Minibinder variants against an archaeal protein-L-isoaspartate O-methyltransferase

The target was protein-L-isoaspartate O-methyltransferase from Archaea.

Target sequence: MAYTKESLVKELIGMGIKDRKVLDAVGKTKRELFIPRGYMEEAYANYPLYIGHGQTISQPYTVAFMIELLELKKGLKVLEVGAGSGYNAAVMSTIVGKEGKITATEIIPELAETAAKNLEKASIKNVAVVEADGSRGYAKEAPYDRIIVTAAAPELKQEWIEQLKGTGILVFPLGEQHTGQAMIKIRKKGSELIGENHGSFMFVPLRTDKNK

Starting binder sequence: MKKIIYAPVPYDPDDPNKFTIKLPQFTEEELEELLDDPDEELVLVYTIEFKDGSTAKAVFDKDGKIIKQEYTK

Folding the sequences together gives this model.
């Protein structure tokens, strides 16, 4: 049986995704535009796919789960650390709408170029892909309403907290490579950080600047 | 030398996976009362134990900046 947008959305609902905005955005996003041609029959399968450079396009459930945790609304300003193929940004773009803005950092130049091309093919206009080390956030567009990190981070980065607005939400997978990660949601409230652990996930490691 | 405060991490009584870290905010007067020596470095240590037995430890300076952290599965 072929994988379809409809079967994917039904599977996400069965797995507990409840936010109608998220489900609608996933159902509207042409995931096939964000994957290598060799994987076209698997575009709507609920598992990650290799996209080159040691990176994957995340499992659709993981994408939907993280975006649901972000509590997106129209008009929000979002930082994505790790643009990858551009798929997560495309899903979020539908939710925040044309009055919102997504900045997606990608440290791997070839992936940044590919993500920008994929988003252009998808006619998405409110996402800016920036070649940068997202472990330092992206100060030029700070502060953000939401920050999402789509690679395994061994630690919480100070820059993510500093660049988050006073009522903002950060979602990131905390843990070392190959040991699995805890999905952490942090809501900023004045001088408080309210954290939640949302279970175990597996991501590729977050790459950072290295003097090479 | 460092002066270490082991800061409380209150959990939500209805949700064991939800916790709160109150970032340090000290007045200059409060710092003078806490430090015996102007050369002392004040640090706050937060320890978070998750339901699955994993732990996160975070060390903050007096200004709420992260100095050190560790996550143990």
């Amino acid at each position: 049986m072929a994988y379809t947008k409809e079967s994917l959305v039904k599977e996400l609902i069965g797995m507990g995704i409840k936010d109608r905005k998220v489900l609608d955005a996933v159902g509207k996003t042409k995931r096939e535009l964000f994957i290598p041609r060799g994987y076209m029959e698997e575009a709507y399968a609920n598992y990650p796919l290799y996209i080159g450079h040691g990176q994957t396009i995340s499992q659709p459930y993981t994408v939907a789960f993280m975006i649901e945790l972000l509590e997106l609304k129209k008009g929000l300003k979002v930082l994505e650390v790790g643009a990858g193929s551009g798929y997560n940004a495309a899903v979020m773009s539908t939710i925040v709408g044309k009055e919102g803005k997504i900045t997606a950092t990608e440290i791997i130049p070839e992936l940044a170029e590919t993500a920008a091309k994929n988003l252009e093919k998808a006619s998405i206009k409110n996402v800016a892909v920036v070649e940068a080390d997202g472990s330092r956030g992206y100060a030029k567009e700070a502060p953000y309403d939401r920050i999402i990190v789509t690679a395994a981070a061994p630690e919480l980065k100070q820059e993510w907290i500093e660049q988050l607005k006073g009522t903002g939400i950060l979602v990131f997978p905390l843990g070392e490579q190959h040991t699995g990660q805890a999905m952490i949601k942090i809501r900023k409230k004045g001088s408080e950080l309210i954290g939640e652990n949302h279970g175990s996930f597996m991501f590729v490691p977050l790459r950072t600047d290295k003097n090479k | 030398m460092k002066k270490i405060i082991y800061a409380p991490v209150p959990y939500d009584p209805d949700d064991p996976n939800k916790f709160t870290i109150k970032l340090p905010q000290f007045t200059e007067e409060e710092l003078e009362e806490l430090l015996d020596d102007p050369d002392e470095e004040l640090v706050l240590v937060y320890t978070i134990e998750f339901k699955d037995g994993s732990t996160a430890k975070a060390v903050f300076d007096k200004d709420g900046k992260i100095i050190k952290q560790e996550y143990t599965k």

All structures described here, and all gains, losses and ties in binding, were computed rather than measured.

Relative to the starting binder, which served as the first working design, F19H was predicted to strongly disfavor complex formation. Binder F19, in the second strand, had made a backbone hydrogen bond with target G195 and lain against that residue. With histidine, the binder could not be placed reliably. Glycine leaves the backbone exposed, and a smaller, more polar ring may have covered it less well. F19 was kept.

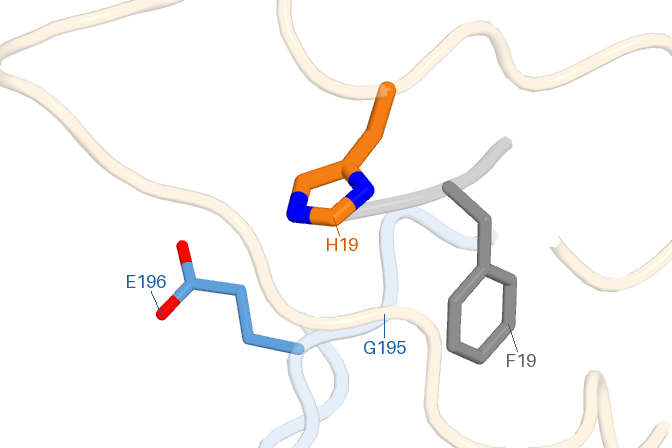
F19H laid onto the earlier design's pose, with the old side chain in gray, the new one in orange and target G195 and E196 in blue. The close-ups each come from a single predicted structure, whose polar contacts are dashed; the description keeps to bonds found in a majority of the models.

For F19P, the prediction was much weaker binding than the working design, and the variant was set aside. No dependable binding mode emerged. Proline has neither an aromatic ring nor an amide hydrogen and fits poorly within strands, so it probably disturbed both the packing and the backbone pairing at target G195.

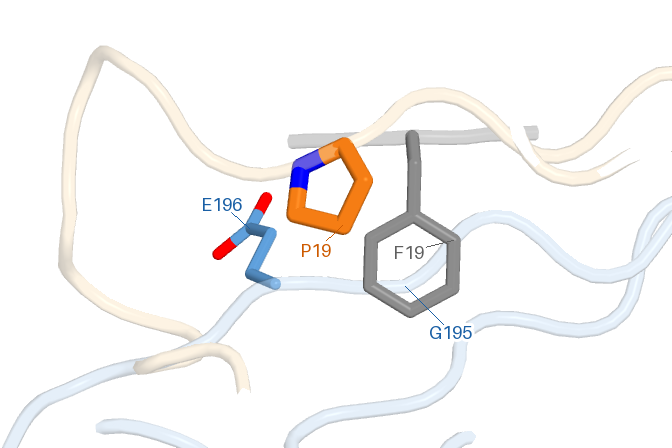
F19P laid onto the earlier design's pose, beside target G195 and E196.

The next replacement was N17Y, and modelled binding worsened. Binder N17, in a loop, had rested against target N197 and shared a backbone hydrogen bond with it. The variant's placement was uncertain, so the cause could only be inferred: a bulky ring may not have fitted, or the loop may have needed a shape that asparagine adopts more easily. N17 stayed.

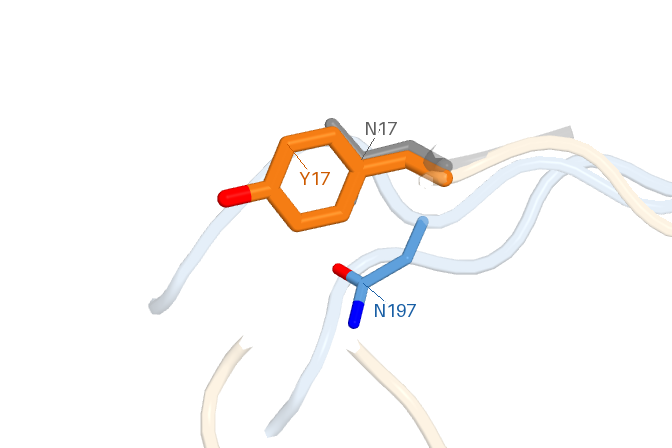
N17Y beside target N197.

With K18R, the binder was expected to hold the target more loosely. Binder K18, in the second strand, had lain against target I194 and E196. Arginine preserved the positive charge, yet gave no trustworthy model of the complex, leaving no contacts to explain the decline. The lysine was retained.

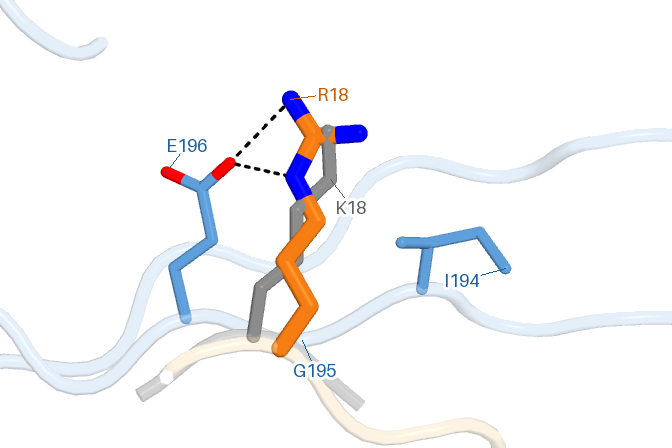
K18R with target I194, G195 and E196.

Compared with the working design, Q69T was predicted to strongly favor complex formation. Binder Q69, in the fifth strand, had touched target E155 and L156 and hydrogen bonded to the L156 backbone. Threonine kept that bond and the E155 contact, and packed against target L174 in place of L156. A short, beta-branched residue suits a strand and may have supplied the same bond with less flexibility to lose. Q69T entered the working design.

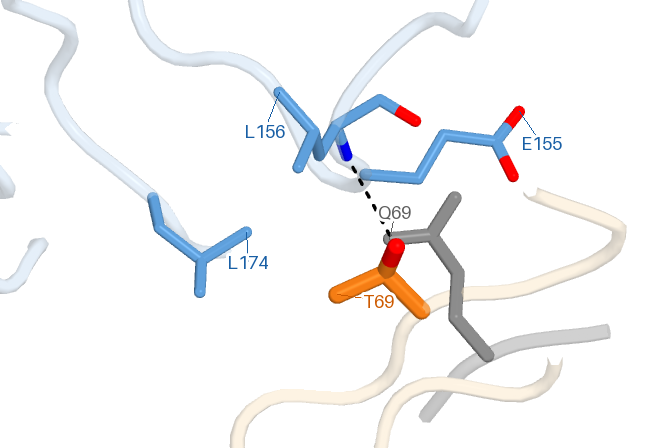
Q69T with target E155, L156 and L174.

For I66T, the computed result was a large loss of binding. Binder I66, in a loop, had contacted target L156 and Q158, with its backbone hydrogen bonded to Q158. Threonine kept the Q158 interactions and added a bond to that residue's backbone, but lost L156. Elsewhere, binder D15 came near the like-charged target E196, binder F19 gained contact with E196, and binder N17 stopped packing against target N197. The added bond apparently could not make up for the lost hydrophobic contact, and I66 was kept.

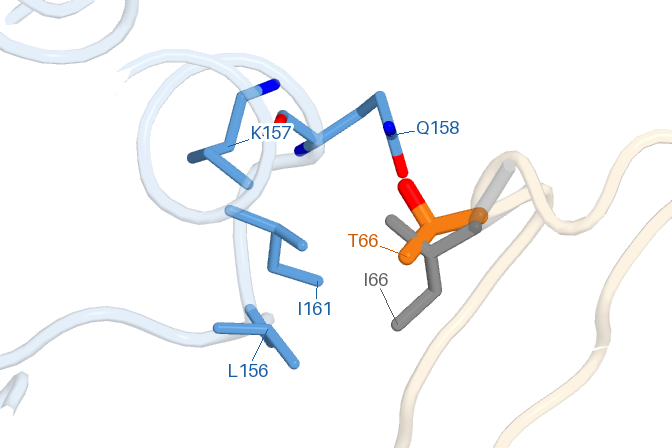
I66T with target L156, K157, Q158 and I161.

The next variant carried T69I, and predicted binding worsened sharply. Isoleucine is also beta-branched but has no hydroxyl. It touched target L156 and formed a backbone-to-backbone bond with it, while the side-chain hydrogen bond and the contacts with target E155 and L174 disappeared. Binder Y71 gained contacts with target G180 and Q181. The result suggested that threonine's small size and polar group mattered beyond its branching. T69 stayed.

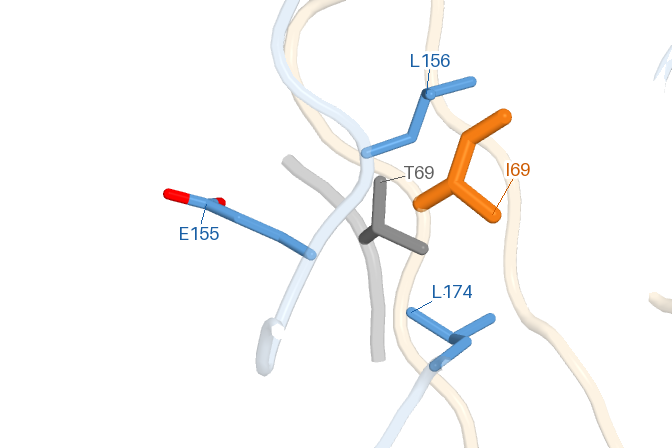
T69I with target E155, L156 and L174.

With Y71W, the binder was expected to hold the target about as tightly as the working design did. Binder Y71, in the fifth strand, had covered target L174, G175 and A182. Tryptophan extended this to G180 and Q181, while binder K73 lost a hydrogen bond to target S200. The wider footprint brought no evident net benefit, and the replacement was not carried forward.

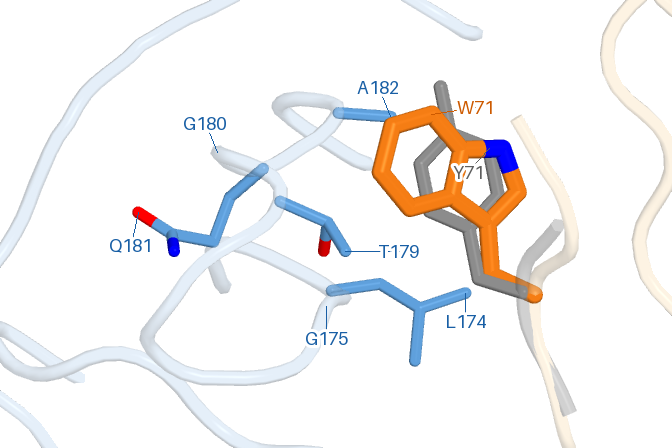
Y71W with target L174, G175, T179, G180, Q181 and A182.

Relative to the working design, L23I/A56F was predicted to favor complex formation. In its loop, binder I23 reproduced leucine's backbone bond with target S191 and its packing against S191 and L193. In the fourth strand, binder A56 had only grazed target L174, whereas phenylalanine reached both L156 and L174. Binder K18 lost contact with target I194, and binder K73 lost its bond to target S200. Better coverage of the target leucines was a plausible explanation, but neither replacement was tested alone. Both were carried forward.

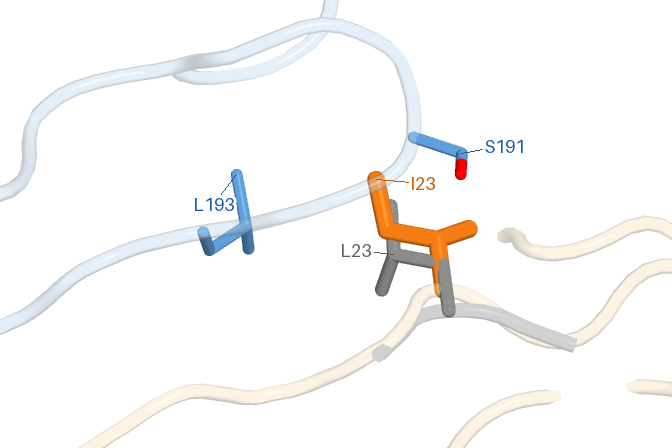
L23I with target S191 and L193.

For T69L, the prediction was greatly weakened binding. In the working design, binder T69 touched target E155 and bonded to the backbone of target L156. With leucine, no reliable arrangement of the complex was found. Like isoleucine, it added bulk and removed the hydroxyl, again suggesting a need for a small polar side chain here. T69 was retained.

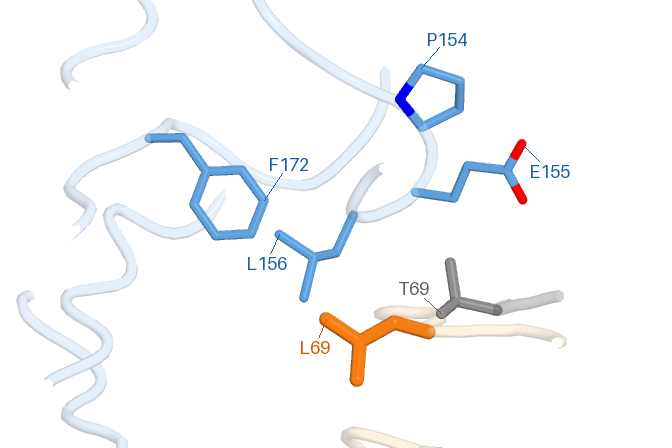
T69L with target P154, E155, L156 and F172.

The next variant combined F19I/F50Y, and modelled binding became far worse. Binder F19 had covered target G195, and binder F50, in the third strand, had leaned on target N197. The variant could not be positioned with confidence. Losing the flat ring at position 19 would fit the earlier results there, but the added hydroxyl at position 50 could also have contributed. Neither replacement was kept.

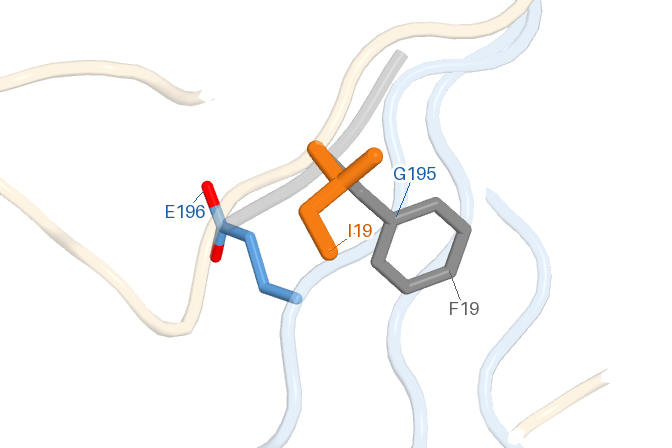
F19I with target G195 and E196.

With A58I, the binder was expected to hold the target more tightly. Binder A58, in the fourth strand, had made no consistent target contact, and isoleucine only brushed target L156. Elsewhere, binder I21 gained packing against target L193, and binder Y71 lost contact with target G175. With so little direct contact, the benefit may have come from firmer packing or greater strand stability within the binder. A58I joined the working design.

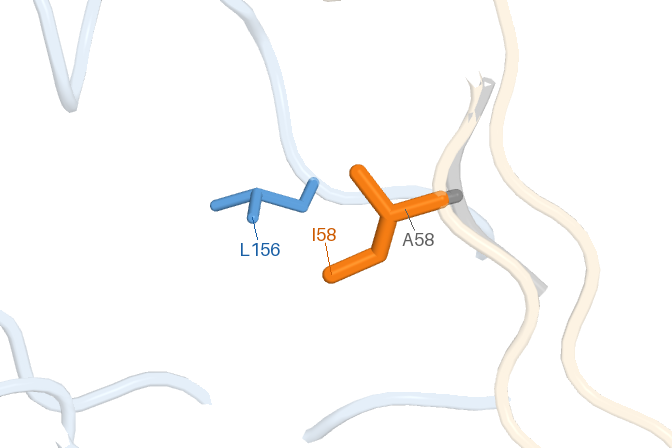
A58I beside target L156.

Compared with the working design, F56V was predicted to leave complex formation about the same. Valine kept the contact with target L174 but no longer reached L156. Binder K18 gained a salt bridge with target E196, and binder T69 and Y71 picked up target L174 and Q181, respectively, while binder K73 lost its bond to the backbone of target T179. An aromatic ring thus seemed dispensable at position 56, although F56 remained in the working design.

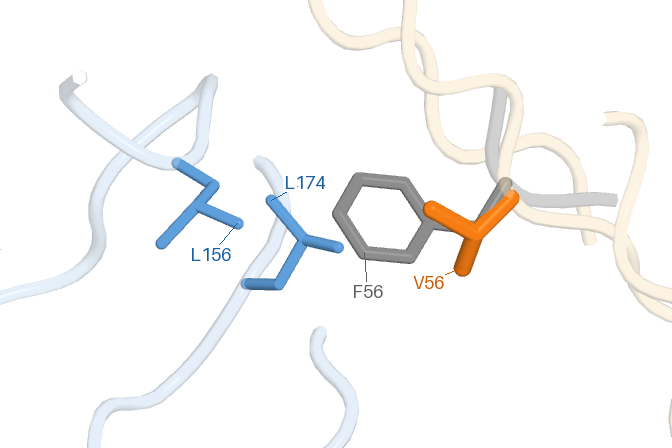
F56V with target L156 and L174.

For I58N, the computed result was much weaker binding. Asparagine, like isoleucine, only skimmed target L156. Binder I21 lost its packing against target L193 and binder K73 its bond to target T179, while binder F50 gained contact with target I184. The direct contacts did not explain so large a drop. A polar amide may have been poorly tolerated at a site that had accepted alanine and preferred isoleucine. I58 stayed.

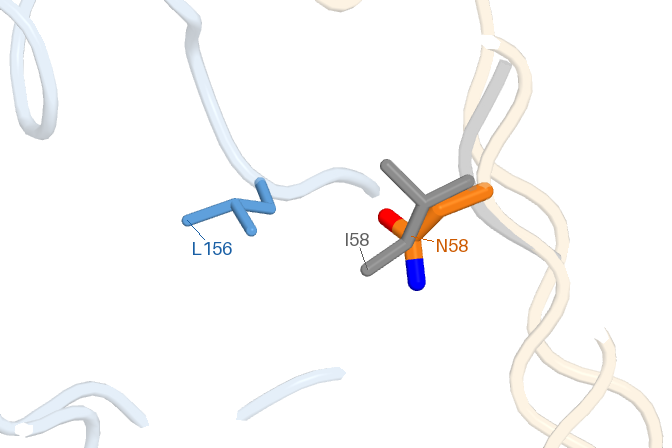
I58N beside target L156.

The next replacement was F19S, and predicted binding fell steeply. Serine preserved the backbone hydrogen bond with target G195 but no longer packed against it. Binder D15 also approached the like-charged target E196, and binder F50 touched target I184. Together with the other variants at position 19, this suggested that backbone pairing was not enough without the phenyl ring. F19 was kept.

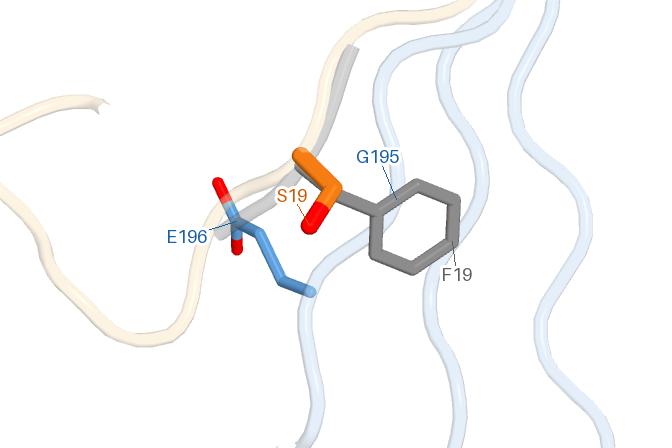
F19S with target G195 and E196.

With P13E, the binder was expected to hold the target much as the working design did. Neither proline nor glutamate at this binder loop position made lasting contact with the target, which probably explained the tolerance. Binder F50 gained contact with target I184 without evident benefit. The replacement was not carried forward.

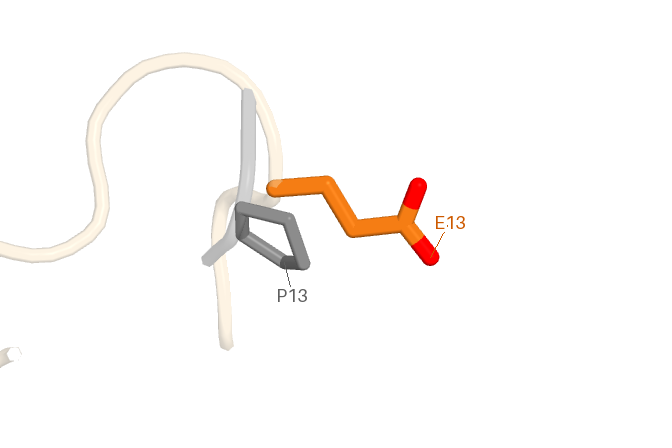
P13E, with no target residue close enough to be drawn.

The best design overall carried L23I/A56F/A58I/Q69T. It was predicted to bind far better than the starting binder, and its interface was modelled with confidence.

Final binder sequence: MKKIIYAPVPYDPDDPNKFTIKIPQFTEEELEELLDDPDEELVLVYTIEFKDGSTFKIVFDKDGKIIKTEYTK

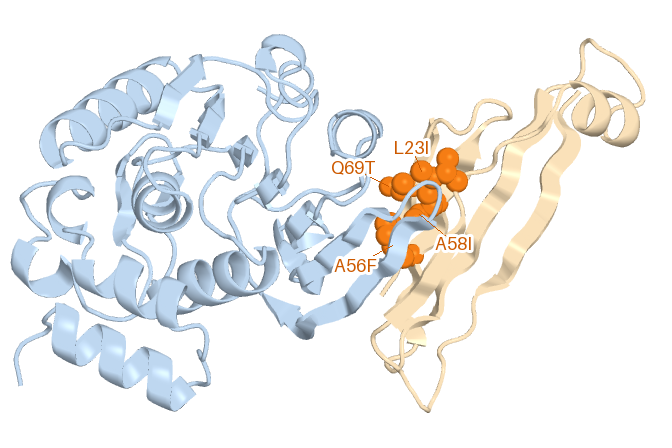
The whole final complex, with the target in pale blue, the binder in pale orange and the side chains that differ from the start as orange spheres.

The predictions favored a binder that paired its backbone with the target's, through binder N17, F19, I21 and I23 opposite target N197, G195, L193 and S191. Along this stretch they preferred phenylalanine at binder position 19, asparagine over tyrosine at 17 and lysine over arginine at 18. Around target L156 and L174, they favored hydrophobic isoleucines at binder positions 58 and 66 and a small hydrogen-bonding threonine at 69, directed at the L156 backbone. Binder position 56 accepted phenylalanine or valine, and 71 accepted tyrosine or tryptophan. The final model also included a salt bridge from binder K65 to target E162 and packing of binder F50 against target N197, though neither was tested alone.

The changes to avoid, as predicted, were loss of the phenyl ring at binder position 19, polar side chains at 58 or 66, and larger aliphatic side chains at 69. An added contact or hydrogen bond did not by itself improve modelled binding.